Researcher: This site mixes exposed hydrophobic side chains with acidic and basic ones, so a binder has to cover a greasy patch without stranding the charges around it. The target is CheY, a chemotaxis response regulator from Paracoccaceae.

Target sequence: MPEDDRASDSVAFAAALTPSPDRPLRILVADDDEINRAIVTHIILERSDIQLTLVEDGRRALELAQTQRFDLLIFDLNMPHINGDRLIRHLRASQSLNSTSPMILFTAAVDASGILSGNRASALVDIVLPKPIRAASFLDAVGRLTGR

The starting design is a 93-residue minibinder: MSEEELSKKQEEAEKYLRKVFKKKDEFDEEKNYKFFVKLGNLKEKQKKEIRKFVKQMKKYIKEAKNDEELYKTVKFAAIAFIKRLLRKFAKEN

This is the structural model for those sequences.
């Protein structure tokens, strides 16, 4: 006698554990480094499941993060107007839409001397990645933080 | 500037950058800066943008030279960016 009922139940249980069909993954990236923004765009070119919002300064990033929920926020440490350190602290301390959203901090090797300020921001983010951004590290970080 | 002239300058910039990337250890910041400044009729603010671009390109080439896939990505990104920058300058002038 086949185990159709048991197999049916197993399939139904497995289907319930399978993620729902995904909507586009909404990622905000704020970085005033023009080549790094182009690198990020290039890395995700084949990821049609990602909706990327790129901005070049912290003021614009703050405006967006206060009005939209993102699945992942990525900030460069040094940006004009509002640097990444201040932006991250503001978003984490507020009742914003993104106060618990996953965050990545981009750092430059030259910015290692600013680690005291970056250390406080790095304690508030989930992953820190050095620039120039490598595809494998970036996509791995996205996968770990978003399940995609 | 006409669309034809812009496209020609963008292709000239791309050809130049492909040569720069072939010579991994021969990056000359000042020579490259002067090339892009000469390519366009740039205002002082635009020359500063070119200087920033050239400095970042120098940094990324140095950091990527031993990583073939990253090096190709940096090359693609630099070419795409300079083409966009030239279009921006054409609109500003």
């Amino acid at each position: 006698m086949p185990e159709d009922d048991r197999a049916s139940d197993s399939v139904a249980f497995a289907a319930a554990l399978t993620p729902s069909p995904d909507r586009p993954l909404r990622i905000l990236v704020a970085d005033d480094d023009e080549i790094n923004r182009a690198i990020v765009t290039h890395i995700i070119l084949e990821r049609s499941d990602i909706q990327l919002t790129l901005v070049e300064d912290g003021r614009r990033a703050l405006e967006l993060a206060q009005t939209q929920r993102f699945d992942l926020l990525i900030f460069d440490l040094n940006m004009p107007h509002i640097n990444g350190d201040r932006l991250i602290r503001h978003l984490r301390a507020s009742q914003s839409l993104n106060s618990t959203s996953p965050m990545i901090l981009f750092t430059a090797a030259v910015d290692a001397s600013g680690i005291l300020s970056g250390n406080r921001a790095s304690a508030l983010v989930d992953i820190v990645l050095p620039k120039p951004i490598r595809a494998a590290s970036f996509l791995d970080a996205v996968g770990r933080l978003t399940g995609r | 500037m006409s669309e034809e002239e812009l496209s020609k300058k963008q292709e000239e910039a791309e050809k130049y950058l492909r040569k720069v990337f072939k010579k991994k250890d021969e990056f000359d910041e000042e020579k490259n800066y002067k090339f892009f400044v000469k390519l366009g009729n740039l205002k002082e603010k635009q020359k500063k943008e070119i200087r920033k671009f050239v400095k970042q390109m120098k940094k990324y080439i140095k950091e990527a030279k031993n990583d073939e896939e990253l090096y190709k990505t940096v090359k693609f990104a630099a070419i795409a960016f300079i083409k966009r920058l030239l279009r921006k300058f054409a609109k500003e002038n």

Modeller: Every structure and outcome here is computed, and no binding has been measured. On the target, I35, A38, I39, H42 and I43 lie on a helix, with D33 and E34 at its start and P132, R134 and A135 nearby. The starting binder has no reliable placement against it.

Researcher: The first step makes two binder mutations, D67→N in a loop and L70→F in helix 4. What happens?

Modeller: Neither original residue has contacts we can trust. The pair is expected to hurt, and the starting design remains the current lead. Placement is still uncertain, so the structure cannot say whether the lost charge or the added ring is responsible.

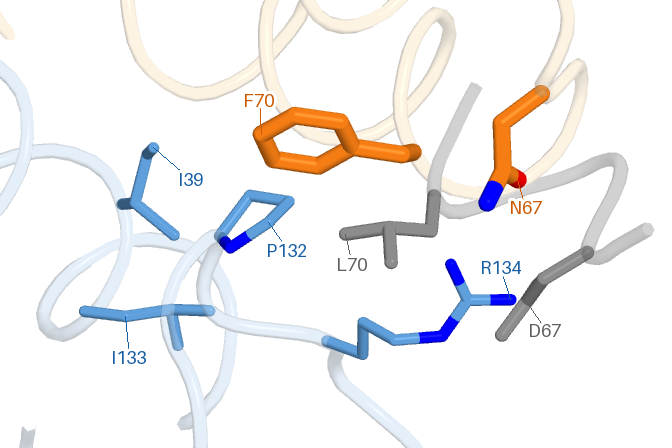
D67→N and L70→F near target I39, P132, I133 and R134, with old side chains gray, new ones orange and target residues blue. Each close-up shows one of several predicted models, with close polar atoms joined by dashes; the discussion ignores those that don't recur across predictions.

Researcher: What about Y60→K, in helix 3?

Modeller: The tyrosine has no established partner, and predicted binding is essentially unchanged without it. A flexible, positive side chain leaves the docking unresolved, and the mutation is dropped.

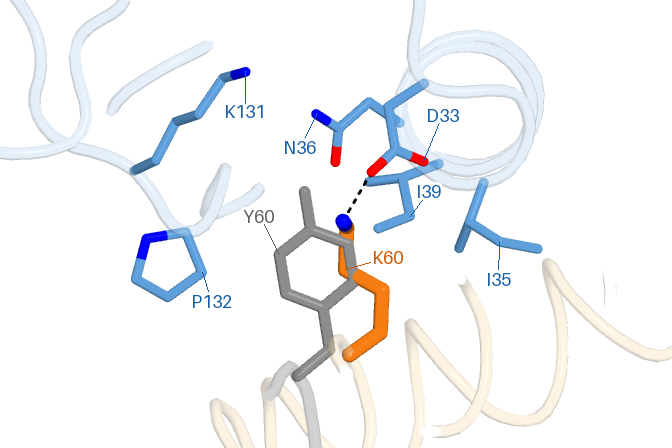
Y60→K with target D33, I35, N36, I39, K131 and P132.

Researcher: Next come T73→S and A77→I together, both in helix 4.

Modeller: Again there are no dependable contacts to start from. The predicted effect is negative. Trimming one side chain while enlarging another a turn away yields no clear binding mode, and neither mutation can be singled out.

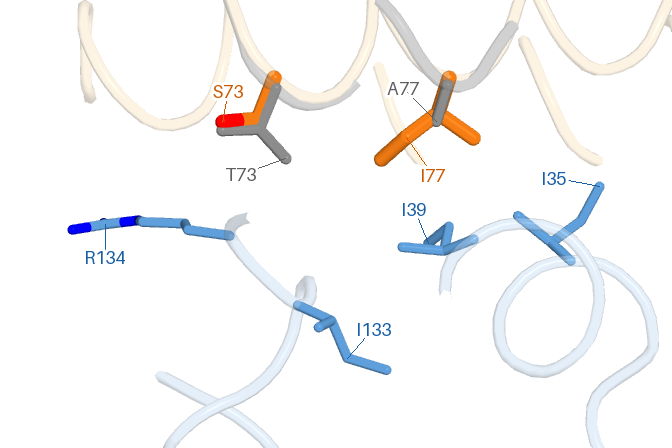
T73→S and A77→I near target I35, I39, I133 and R134, with the old binder laid onto the new pose.

Researcher: Does F53→Y, adding a hydroxyl in helix 3, change anything?

Modeller: F53 has no assignable contact, and the mutation is computed to be neutral. The tyrosine does rest against target I35, but that is apparently not enough to improve the design, so phenylalanine stays.

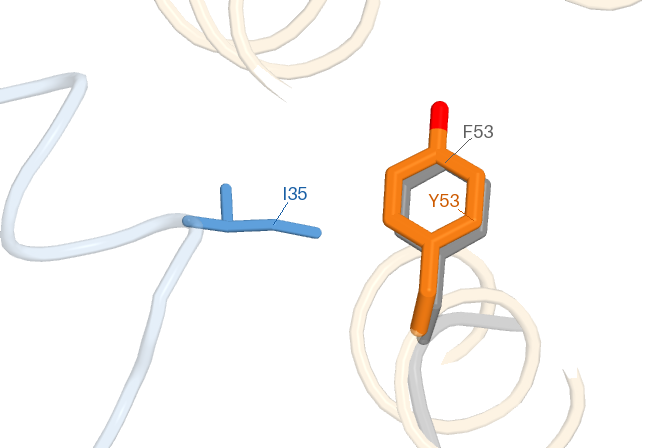
F53→Y beside target I35.

Researcher: Back at the binder's Y60, still without a known partner, what does Y60→H do?

Modeller: Predicted binding is much stronger, and this becomes the current lead. H60 hydrogen-bonds to target D33 and packs against D33 and I35. A compact ring that can donate a hydrogen bond plausibly suits this boundary between acidic and hydrophobic surface better than bulky tyrosine or long lysine.

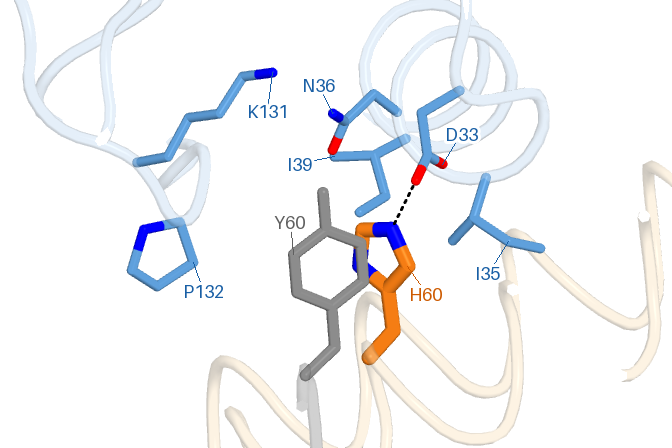
Y60→H with target D33, I35, N36, I39, K131 and P132.

Researcher: On that background, the next step combines L70→P and A78→T.

Modeller: L70 lies against target P132, while A78 only grazes I35. The combination is expected to help, and both mutations join the current lead. P70 touches P132 and R134, whereas T78 stays at the fringe of I35. Elsewhere, binder Q56 reaches I35, H60 reaches N36, and E69 hydrogen-bonds to the backbone of A135, though T73 leaves I39. That suggests a small reseating of the helices, which this step cannot assign to either mutation.

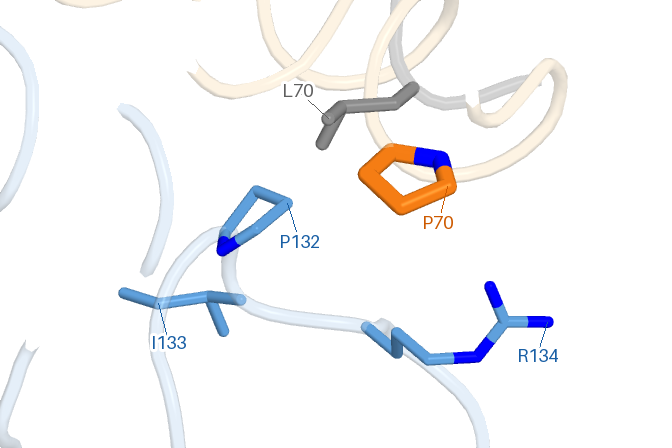
L70→P near target P132, I133 and R134.

Researcher: How do H60→V and T73→I fare?

Modeller: H60 holds its hydrogen bond to target D33 and touches I35 and N36, while T73 sits on I43. The pair is computed to be strongly unfavorable and is discarded. V60 keeps only I35, and I73 contacts I39 and A135 instead of I43. Binder K59 loses its salt bridge to D33 and ends up near the like-charged target K131. Disruption of this polar edge may contribute, although the two mutations are confounded.

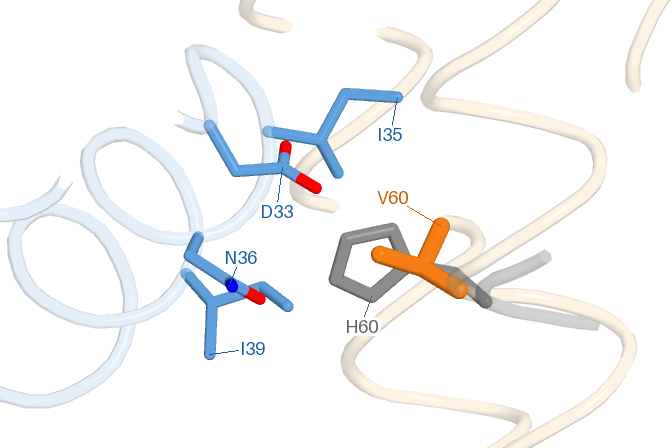
H60→V with target D33, I35, N36 and I39.

Researcher: And D67→W with P70→E?

Modeller: D67 forms a salt bridge with target R134, and P70 packs against P132 and R134. Predicted binding is far weaker, so the current lead stands. W67 scarcely reaches R134. E70 takes over the salt bridge but gives up P132, and E69 loses its backbone hydrogen bond. The likely lesson is that moving the acid does not make up for losing the nonpolar cover on P132 and the original loop arrangement.

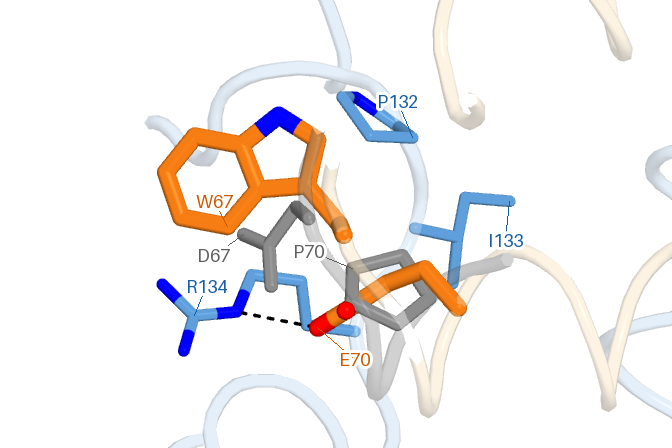
D67→W and P70→E near target P132, I133 and R134.

Researcher: T73→I appears again, now with F76→A.

Modeller: Beforehand, T73 touches target I43 and F76 touches H42. The predicted effect is negligible, and neither is kept. I73 spans I39, I43 and A135, and even alanine at 76 still meets H42. A gain and a loss could be cancelling, but isoleucine at 73 is evidently tolerable in this setting, which casts more suspicion on valine in the earlier pair.

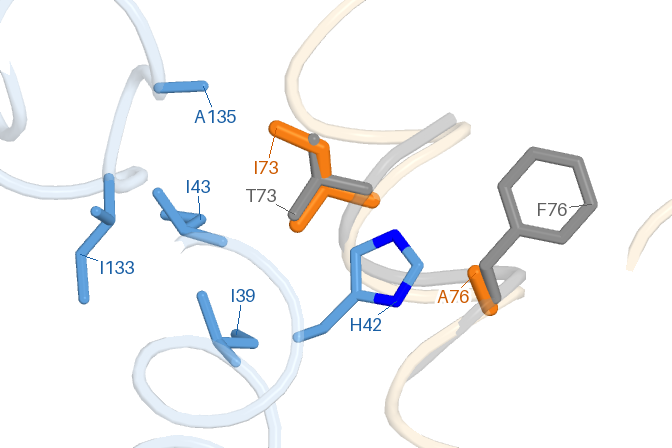
T73→I and F76→A with target I39, H42, I43, I133 and A135.

Researcher: What follows from K52→R, in helix 3?

Modeller: K52 both packs against target E34 and forms a salt bridge with it. Arginine is expected to make little difference. It keeps the salt bridge without the packing, so either positive side chain seems to serve. The current lead retains lysine.

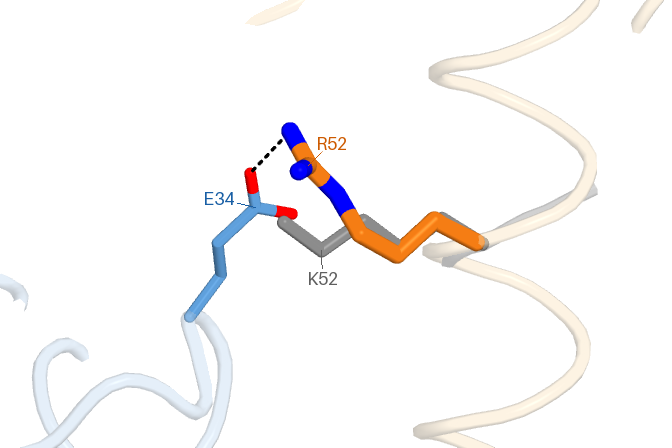
K52→R beside target E34.

Researcher: Suppose P70→L restores the original residue while T78 stays?

Modeller: The proline touches target P132 and R134, and reverting it leaves predicted binding about the same. L70 keeps P132. The K52 salt bridge and the E69 hydrogen bond disappear, while Q56 gains contact with E34 and F81 with A38. Proline stays, but it looks dispensable. That points toward T78 in the earlier gain, although its marginal contact offers no explanation.

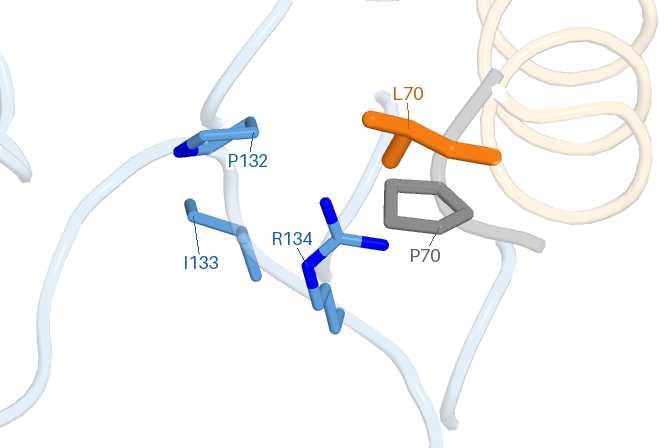
P70→L near target P132, I133 and R134.

Researcher: Then there is M57→W with E69→D.

Modeller: M57 just brushes target I35, and E69 hydrogen-bonds to the A135 backbone. Together the mutations are computed to be neutral and are not adopted. Tryptophan is as peripheral as methionine was. The shorter D69 switches to packing and a salt bridge with R134, and Q56 loses I35. One polar interaction may simply be replacing another.

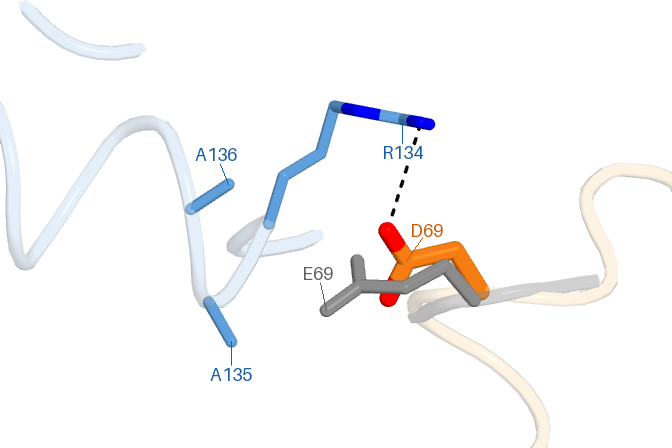
E69→D with target R134, A135 and A136.

Researcher: What does F76→V do by itself?

Modeller: F76 rests on target H42, and the predicted effect of shrinking it is close to nil. Valine maintains that contact, and binder T73 picks up I39. An aromatic ring seems unnecessary here, though the current lead keeps it.

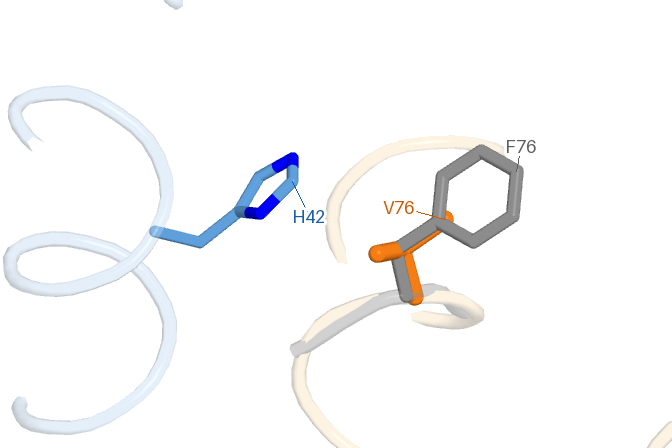
F76→V beside target H42.

Researcher: And its neighbor, with A77→M?

Modeller: A77 sits against target A38 and I39. Methionine is expected to hurt a great deal and is rejected. It keeps both partners and adds H42, yet K52 packing on E34, Q56 packing on I35 and the E69 hydrogen bond are lost, and K59 approaches target K131. Alanine probably lets the helices lie close, while a longer side chain displaces them. The earlier pair containing A77→I is consistent with that.

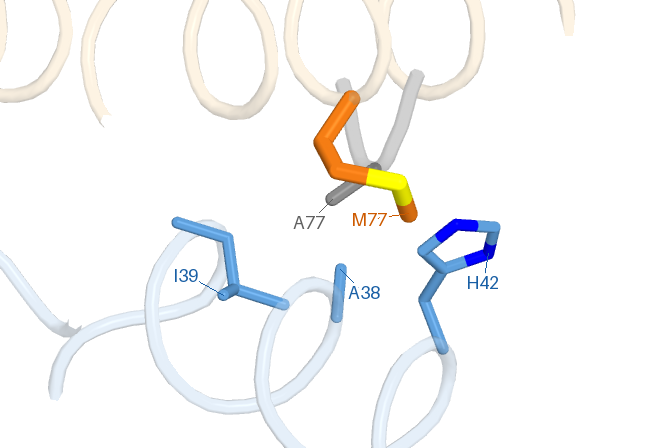
A77→M with target A38, I39 and H42.

Researcher: What is predicted for A64→R, in helix 3?

Modeller: A64 packs against target P132. The mutation is computed to be highly unfavorable, so alanine stays. Arginine still touches P132, and binder V74, A77 and F81 gain contacts with I39, H42 and A38 respectively, but the salt bridge from K59 to D33 breaks. A long, positive side chain near target K131 and R134 may shift the binder in a way the extra packing cannot repay.

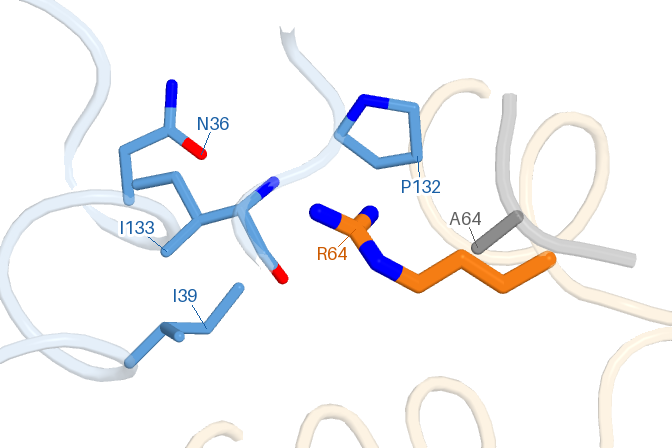
A64→R near target N36, I39, P132 and I133.

Researcher: How about H60→A together with F76→N?

Modeller: H60 engages target D33, I35 and N36, and F76 contacts H42. Predicted binding hardly changes, and the current lead is retained. N76 still meets H42, but A60 barely reaches I35, the hydrogen bond is gone, and both the K59 salt bridge and the Q56 contact with I35 are lost. F81 gains I35. Unless N76 compensates, the bonds to D33 are not essential. Histidine may have helped partly by being smaller than tyrosine or lysine, and branched valine may fit awkwardly, but the contacts do not settle this.

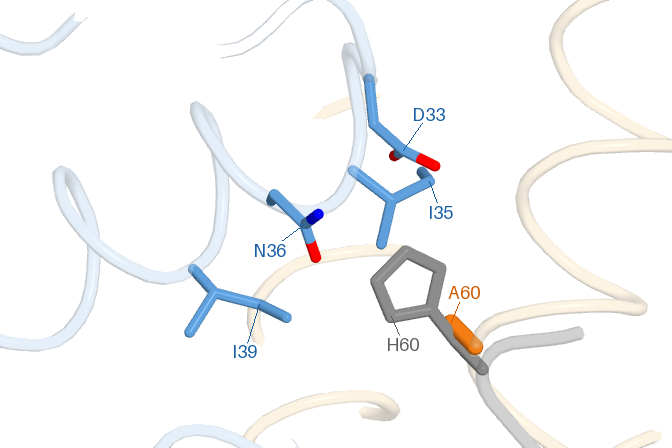
H60→A with target D33, I35, N36 and I39.

Researcher: Which design comes out best overall?

Modeller: The one carrying Y60→H, L70→P and A78→T. Its predicted binding is much stronger than that of the starting design, and its interface is modelled with confidence.

Final sequence: MSEEELSKKQEEAEKYLRKVFKKKDEFDEEKNYKFFVKLGNLKEKQKKEIRKFVKQMKKHIKEAKNDEEPYKTVKFATIAFIKRLLRKFAKEN

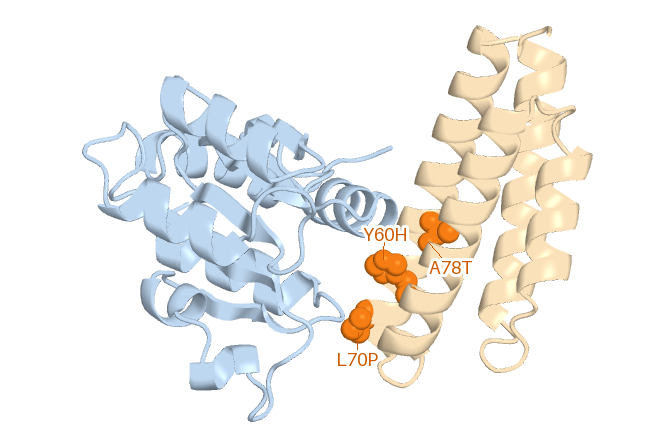
The whole final complex, with the target pale blue, the binder pale orange and side chains that differ from the start as orange spheres.

Researcher: So what does this target want from a binder?

Modeller: The predictions favor two helices lying close across its hydrophobic patch, with complementary charges at the edges. Binder F53 and Q56 cover target I35, and Q56 also hydrogen-bonds to the E34 backbone. Positive residues at 52 and 59 face E34 and D33, with either lysine or arginine serving at 52. At the other edge, D67 pairs with R134 and E69 reaches the A135 backbone. Histidine is the best-supported choice at 60, although alanine is tolerated alongside N76.

The predictions also favor alanine at 64, against P132, and at 77, against A38 and I39. Proline or leucine at 70 covers P132, and T78 is worth keeping, though its role is unclear. Position 73, over I43, has some latitude, and 76, over H42, accepts varied side chains. They disfavor bulk at 64 or 77, tyrosine or lysine at 60, valine at 60 combined with isoleucine at 73, and moving the acid from 67 to 70 with tryptophan in its place.